# An antibody against a Methylococcales prophage protein

The starting design is an antibody Fv that the prediction cannot place with confidence on its target, a prophage protein from Methylococcales. All structures and binding effects here come from computation, not experiment.

Target: MNKKPCAHEYLAATEFGQVVICKECGRVSLHLQDMSLQFSVESFIGVANTLNEAAGKIMATAQRKPTPPSLKIVKH

Starting design: VH: EVQLQESGAELVRPGTSVKMSCKAAGYTFTNDFMGWVKQRPGHGLEWIGDIFLASGRVNYNEKFKGKATLTADTSSSTAYMQLSSLTSEDSALYYCARSQVKTGPNFAYWGQGTLVTVSA VL: DIVMTQSPASLSASVGETVTITCRASENIDYFLTWYQQKQGKSPQLLVYNADNLEEGVPSRFSGSGSGTQFSLKINSLQPEDFGSYYCQHRYIPPLTFGTGTKLEIK

The predicted pose of the binder on its target:
């Protein structure tokens, strides 16, 4: 008898990591190089917001050139 | 379907370098990986490394650090691999392979391969 | 490095038979296991990702299973186009090593 894990689909993948969701249970996995973290959807969204706020502050203090690279926003 | 056009076969001497290319014809770079894979007769497949096309950041197999150099030119949608200090052990078929968002970092599309023959 | 060992190294089978190819990882790779098919003289093609997700266009007679360190690819009712070599690869942590390969030949 085989116990099947959730079907895991990609939400994102970049050179920094991968984000995978199990559509059956809503568990979100963030894979960073040699570690992975598990979240509920709500917790993942919260962490993403925290990271985005921190990144914004870092960019504001870095005194970057006037035309920074554009980021592509993927709608959900 | 995405087509990957690899550069032609190379016959080269030991101790030299070779640079091969992989072009995604008519395709704009996105958040995708381009990987390079070595295949020798009687051997399986060996992962050389990946380059993230939008940023140019590379992850190398440690075995190929110093041997292979991966680069990309986003304006021409072309990835490159240079092999240095060639020996007979570098004679192989070299594939480029590309990911897509649906499958994450897995190689959904493959080139035809570039045959490199190192001969005195 | 995570070593990927495939079994058997070669397999002879007839059209219509069902076969199972296995892939063993030396360390836990969760579900980050990929299967590729390489027909004679052709480039590899993606069959299965994340252990049990079939790539679009792959016939349903192919199925993947497993997690942790033990994985299988099952091919029901073999067709002539299924003969060739099969490779697993993990995509858990670099280096992203391939399995040793399984050659599936017509009996």
């Amino acid at each position: 008898m085989n116990k099947k894990p959730c079907a895991h689909e990609y939400l994102a993948a970049t050179e920094f990591g991968q984000v995978v969701i199990c559509k059956e249970c809503g568990r979100v996995s963030l894979h960073l190089q040699d570690m992975s973290l598990q979240f509920s959807v709500e917790s993942f969204i919260g962490v993403a917001n925290t990271l985005n706020e921190a990144a914004g502050k870092i960019m504001a203090t870095a005194q970057r050139k006037p035309t920074p690279p554009s980021l592509k926003i993927v709608k959900h | 379907e995405v087509q990957l056009q690899e550069s032609g076969a190379e016959l080269v001497r030991p101790g030299t370098s070779v640079k091969m290319s992989c072009k995604a014809a008519g395709y704009t770079f996105t958040n995708d990986f381009m990987g390079w894979v070595k295949q020798r007769p009687g051997h399986g497949l060996e992962w050389i490394g990946d380059i993230f096309l939008a940023s140019g950041r590379v992850n190398y197999n440690e075995k190929f650090k110093g041997k292979a150099t991966l680069t990309a030119d986003t304006s021409s949608s072309t990835a490159y691999m240079q092999l240095s200090s060639l020996t007979s052990e570098d004679s192989a078929l070299y594939y480029c392979a590309r990911s897509q968002v649906k499958t994450g970092p897995n190689f959904a599309y493959w080139g035809q391969g570039t045959l490199v023959t190192v001969s005195a | 490095d995570i070593v990927m060992t495939q079994s058997p190294a070669s397999l002879s089978a007839s059209v219509g038979e069902t076969v199972t190819i296995t892939c063993r990882a030396s360390e836990n790779i969760d579900y980050f296991l990929t299967w590729y098919q390489q027909k004679q003289g052709k480039s590899p093609q993606l069959l299965v990702y994340n252990a049990d997700n079939l790539e679009e266009g792959v016939p349903s007679r192919f199925s993947g299973s497993g997690s942790g360190t033990q994985f299988s690819l099952k091919i029901n009712s073999l067709q002539p186009e299924d003969f060739g070599s099969y490779y697993c690869q993990h995509r858990y942590i670099p280096p992203l090593t391939f399995g040793t390969g399984t050659k599936l030949e017509i009996k």

Numbering runs sequentially along each chain. Each round is compared with the parent sequence, the best design up to that point.

## CDR-L1 and the heavy-chain loops

Problem 1. What does light Y31F do in CDR-L1?

Solution. Predicted affinity is higher, and the mutation is kept. The design now has a defined pose, with light F31 against target H8, V20 and S29. A ring without a hydroxyl probably suits this partly nonpolar patch better.

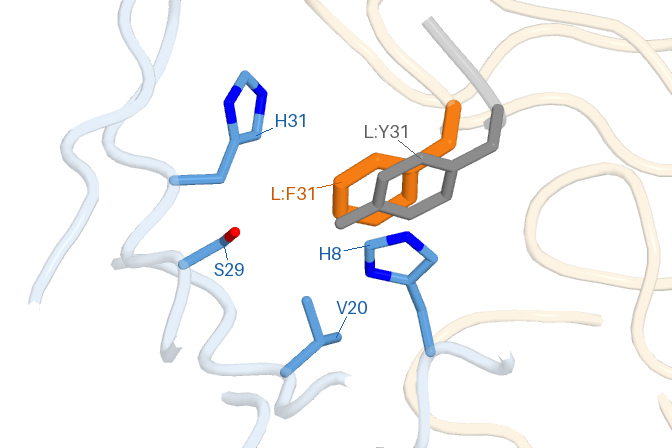
Light Y31F near target H8, V20 and S29, with the old side chain gray, the new one orange and target residues blue. The close-ups each come from a single predicted structure, whose polar contacts are dashed; the text counts only contacts that most of the models share.

Problem 2. How does heavy F52I fare in CDR-H2?

Solution. The modelled interaction gets weaker, so the parent sequence stays. Heavy F52 rests on target T14 and E15, whereas isoleucine leaves the pose uncertain. A branched side chain may be unable to replace the flat ring.

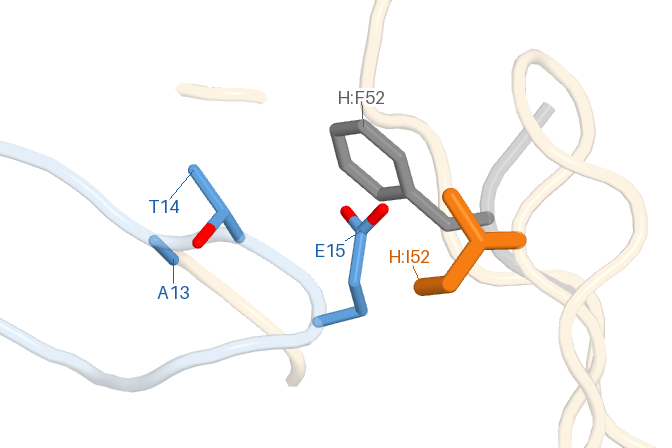
Heavy F52I beside target A13, T14 and E15.

Problem 3. What follows from heavy N106R in CDR-H3?

Solution. Predicted affinity is about the same, and the mutation is not kept. Heavy N106 hydrogen-bonds to target Y10, but arginine finds no lasting partner. The pose shifts: heavy F33 and F52 leave target T14, while heavy R57 gains a salt bridge to target E15. These changes may offset each other.

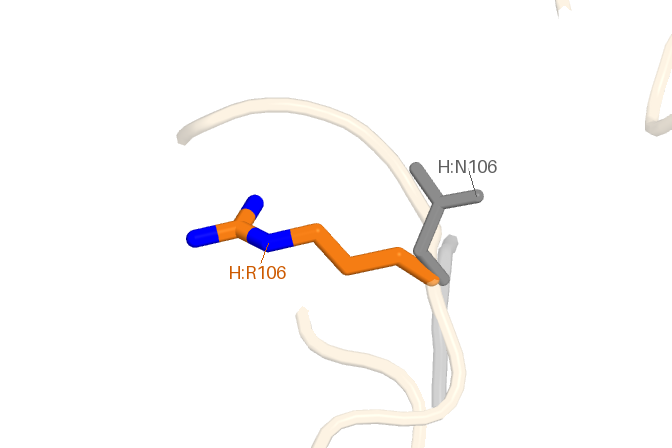
Heavy N106R, with the old binder overlaid on the new pose.

## CDR-L2 and CDR-H3

Problem 4. What is the effect of light D52N in CDR-L2?

Solution. Predicted affinity is much higher, and this becomes the parent sequence. Aspartate only grazes target P5, C6 and A7, while asparagine hydrogen-bonds to the C6 backbone, though light N50 stops packing on target H8. The amide can donate a hydrogen bond and carries no charge, either of which could explain the gain.

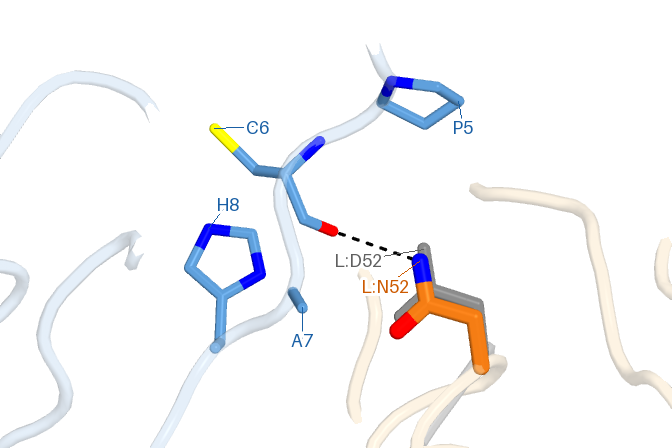
Light D52N beside target P5, C6, A7 and H8.

Problem 5. How does heavy P105I affect CDR-H3?

Solution. It is computed to be unfavorable and is dropped. Proline lies against target Y10 and Q18, but isoleucine holds no stable contact. Heavy F33 and F52 also lose target T14, although heavy V101 reaches it. Proline's rigid ring may hold the loop in shape.

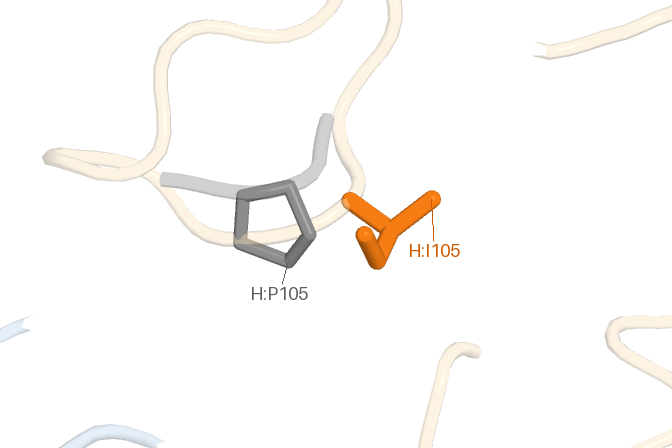
Heavy P105I, with the old binder overlaid on the new pose.

## Around CDR-L3

Problem 6. What happens with light F31R + Y92F, in CDR-L1 and CDR-L3?

Solution. The modelled interaction gets far weaker, and both are discarded. In the parent sequence, light F31 covers target H8 and V20, while light Y92 packs on target H31 and D34, hydrogen-bonding to H31 through its own backbone and to the backbone of D34. The variant has no reliable pose. The added charge or the missing hydroxyl could be responsible.

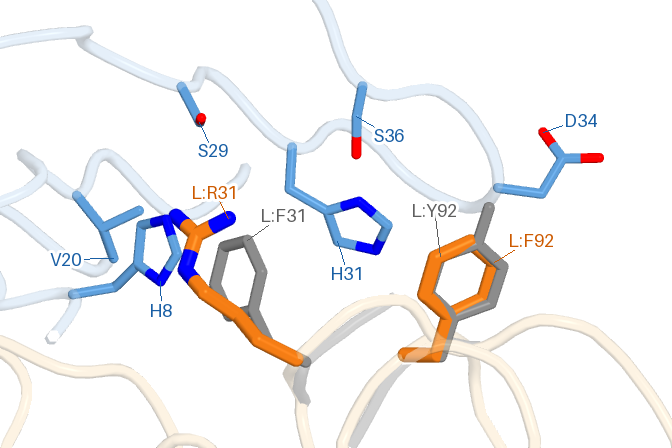
Light F31R + Y92F overlaid near target H8, V20, H31 and D34.

Problem 7. What about heavy G104F + light Y92H, in CDR-H3 and CDR-L3?

Solution. The pair is expected to reduce affinity sharply and is set aside. The pose is again uncertain. Heavy G104 only brushes target Y10 and A13, and a ring there might crowd the loop. Histidine might also fail to reproduce the contacts of light Y92. This round cannot separate the two.

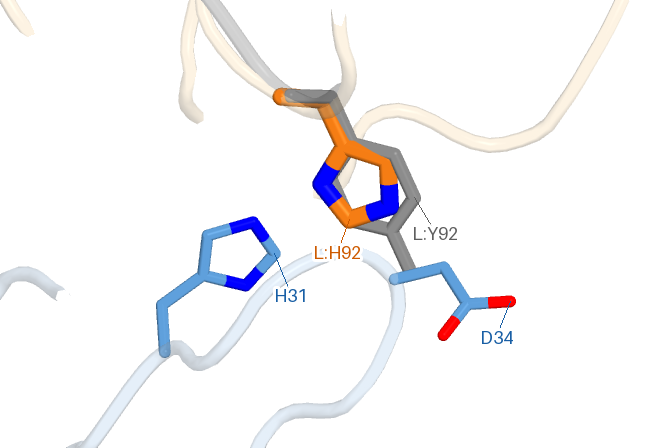
Light Y92H overlaid near target H31 and D34.

Problem 8. What does light Y92S do alone?

Solution. Predicted affinity is lower, so tyrosine stays. Serine loses the hold on target H31 and D34. Hydrogen bonds from light D30 to target S36 and from heavy N106 to target Y10 also disappear. A hydroxyl on a short side chain seems insufficient, suggesting that tyrosine's size and reach matter.

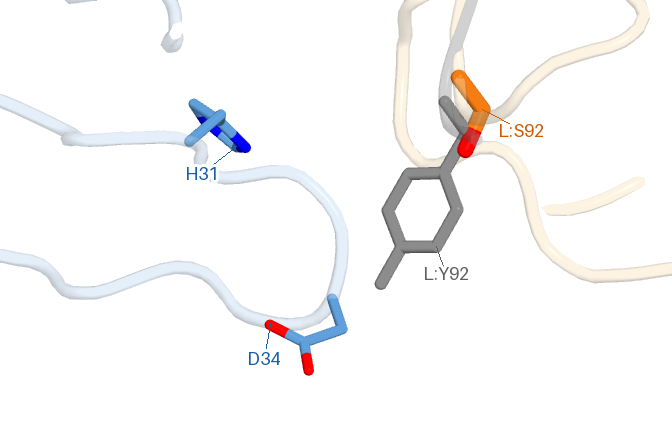
Light Y92S beside target H31 and D34.

## The light-chain face and CDR-H3

Problem 9. How does light Y49L + N52F fare, in the framework and CDR-L2?

Solution. The combination is computed to be unfavorable and is not kept. Light L49 still packs on target Y10 but lacks tyrosine's hydrogen bond to E9. Light F52 lies across target P5, C6 and A7 without asparagine's backbone bond. Added packing apparently does not repay the lost polar contacts, though neither mutation is tested alone.

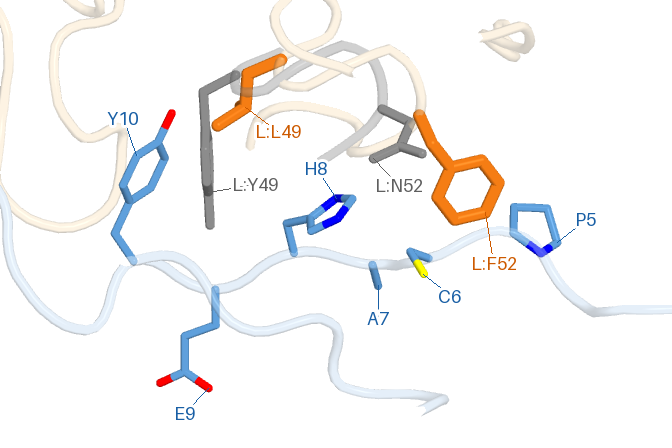
Light Y49L + N52F along target P5 through Y10.

Problem 10. What does light P94Y do in CDR-L3?

Solution. The modelled interaction gets weaker, and proline is retained. Proline hardly meets target Q33, whereas tyrosine packs on it and forms a backbone-to-backbone hydrogen bond. However, the pose shifts, taking heavy F33 off target A13 and T14, and heavy F52 off T14. The local gain seems to cost more elsewhere.

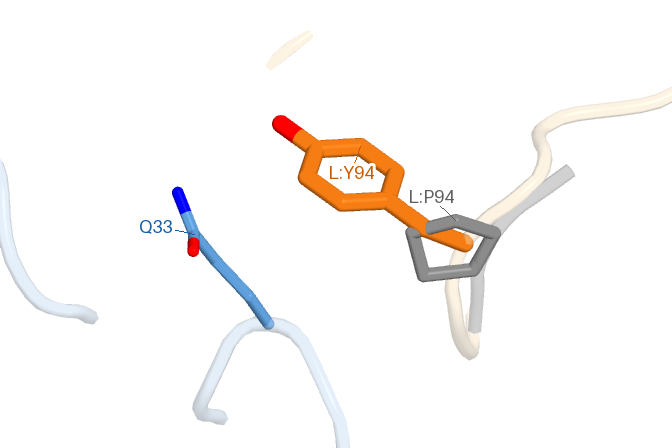
Light P94Y near target Q33, with the old binder overlaid on the new pose.

Problem 11. What is the effect of light L96Y, also in CDR-L3?

Solution. It is expected to enhance affinity and joins the parent sequence. Neither side chain touches the target consistently, but heavy R57 gains a salt bridge to target E15. The effect is probably indirect, perhaps through the way the two antibody chains fit together.

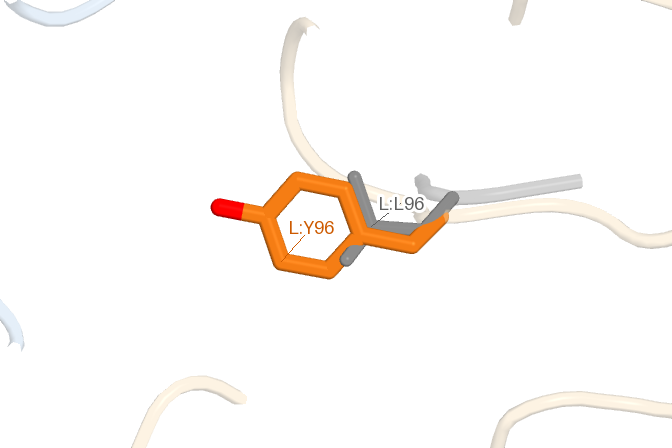
Light L96Y in close-up.

Problem 12. How does light P94Y fare with light Y96 present?

Solution. Predicted affinity is again lower, and the mutation is dropped. Tyrosine packs on target Q33, where proline has no persistent contact, but heavy R57 loses target E15 and heavy F33 loses target A13. In both backgrounds, tyrosine here appears to unsettle the heavy chain's grip.

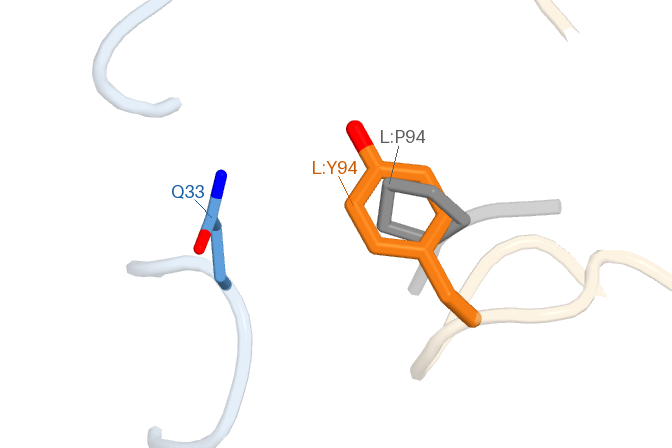
Light P94Y beside target Q33.

Problem 13. What follows from heavy V101R + light R91K, in CDR-H3 and CDR-L3?

Solution. The pair is computed to be favorable, and both are carried forward. Heavy 101 only skims target Y10 before and after, and light 91 keeps the hydrogen bond from its backbone to target Q18. The contacts do not explain the gain, and neither mutation can be credited alone.

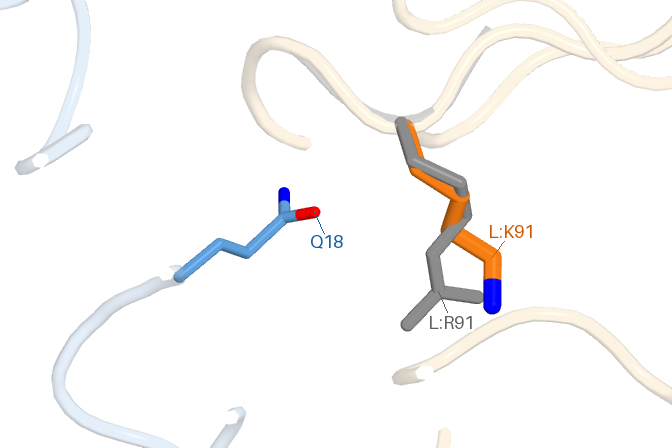
Light R91K beside target Q18.

Problem 14. What does light E55A do in CDR-L2?

Solution. Predicted affinity is essentially unchanged, so the parent sequence stands. Neither residue makes a lasting target contact, which suggests that this charge matters little.

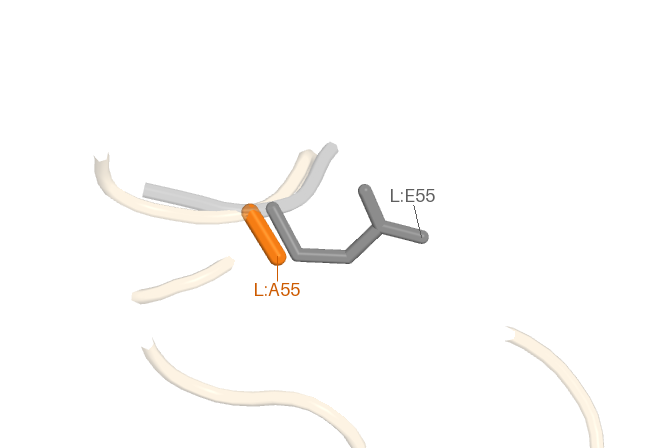
Light E55A in close-up.

Problem 15. What happens with heavy T103S + light N50H, in CDR-H3 and CDR-L2?

Solution. The modelled interaction gets much weaker, and neither is kept. Heavy 103 stays marginal to target Y10. Light H50 retains asparagine's hydrogen bond to Y10 and adds packing on target H8 and V20, but loses the bond to the H8 backbone. The bonds from light D30 to target S36 and light K91 to target Q18 also go. The bulkier histidine may displace its neighbors, though the heavy mutation could contribute.

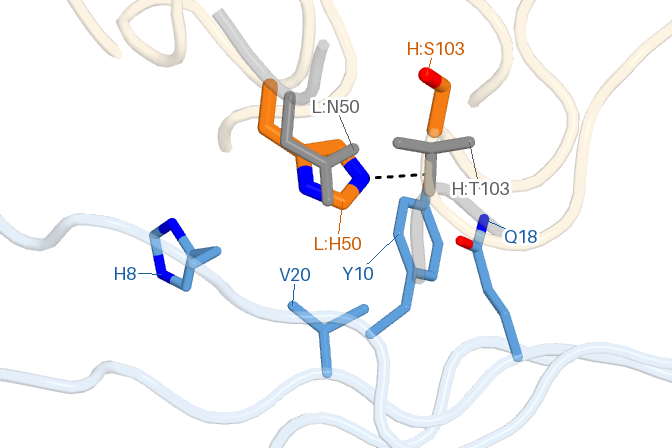
Heavy T103S + light N50H near target H8, Y10, Q18 and V20.

## The assembled interface

The best design comes from round 13 and carries heavy V101R with light Y31F + D52N + R91K + L96Y. Its pose is confident, and its predicted affinity is far higher than the start's.

Final design: VH: EVQLQESGAELVRPGTSVKMSCKAAGYTFTNDFMGWVKQRPGHGLEWIGDIFLASGRVNYNEKFKGKATLTADTSSSTAYMQLSSLTSEDSALYYCARSQRKTGPNFAYWGQGTLVTVSA VL: DIVMTQSPASLSASVGETVTITCRASENIDFFLTWYQQKQGKSPQLLVYNANNLEEGVPSRFSGSGSGTQFSLKINSLQPEDFGSYYCQHKYIPPYTFGTGTKLEIK

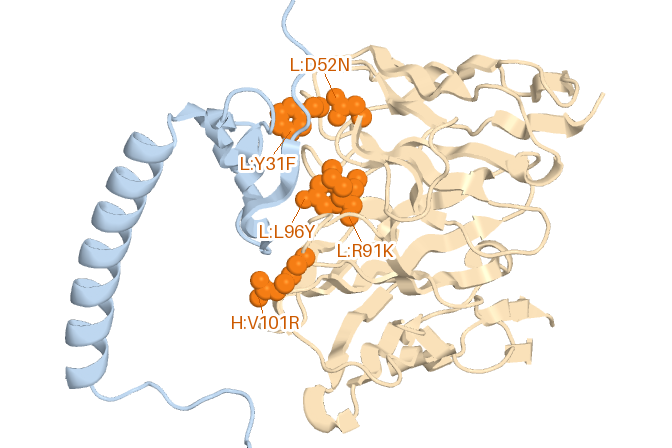
The final complex, with the target pale blue, the binder pale orange and the changed side chains as orange spheres.

## What this target wants

The predictions favor small, neutral amides along the target backbone at C6 and H8, supplied by light N50, N52 and N53. Beside them, light Y49 and heavy P105 pack on target Y10.

Aromatic rings carry much of the remaining interface. The models prefer phenylalanine at light 31 over target H8 and V20, tyrosine at light 92 against target H31 and D34, and phenylalanine at heavy 52, which joins heavy F33 on target T14 and E15. Heavy S55 and R57 also meet target E15. Light Y96 and the pair heavy R101 + light K91 are favored without forming new target contacts themselves.

The predictions argue against aspartate at light 52, shrinking light Y92, isoleucine at heavy 52 or 105, and tyrosine in place of light P94. Bulkier rings at light 50 and 52 are suspect too, although each is tried only in a pair. Above all, they disfavor extra local packing that costs a backbone hydrogen bond or loosens the heavy chain from target A13 through E15.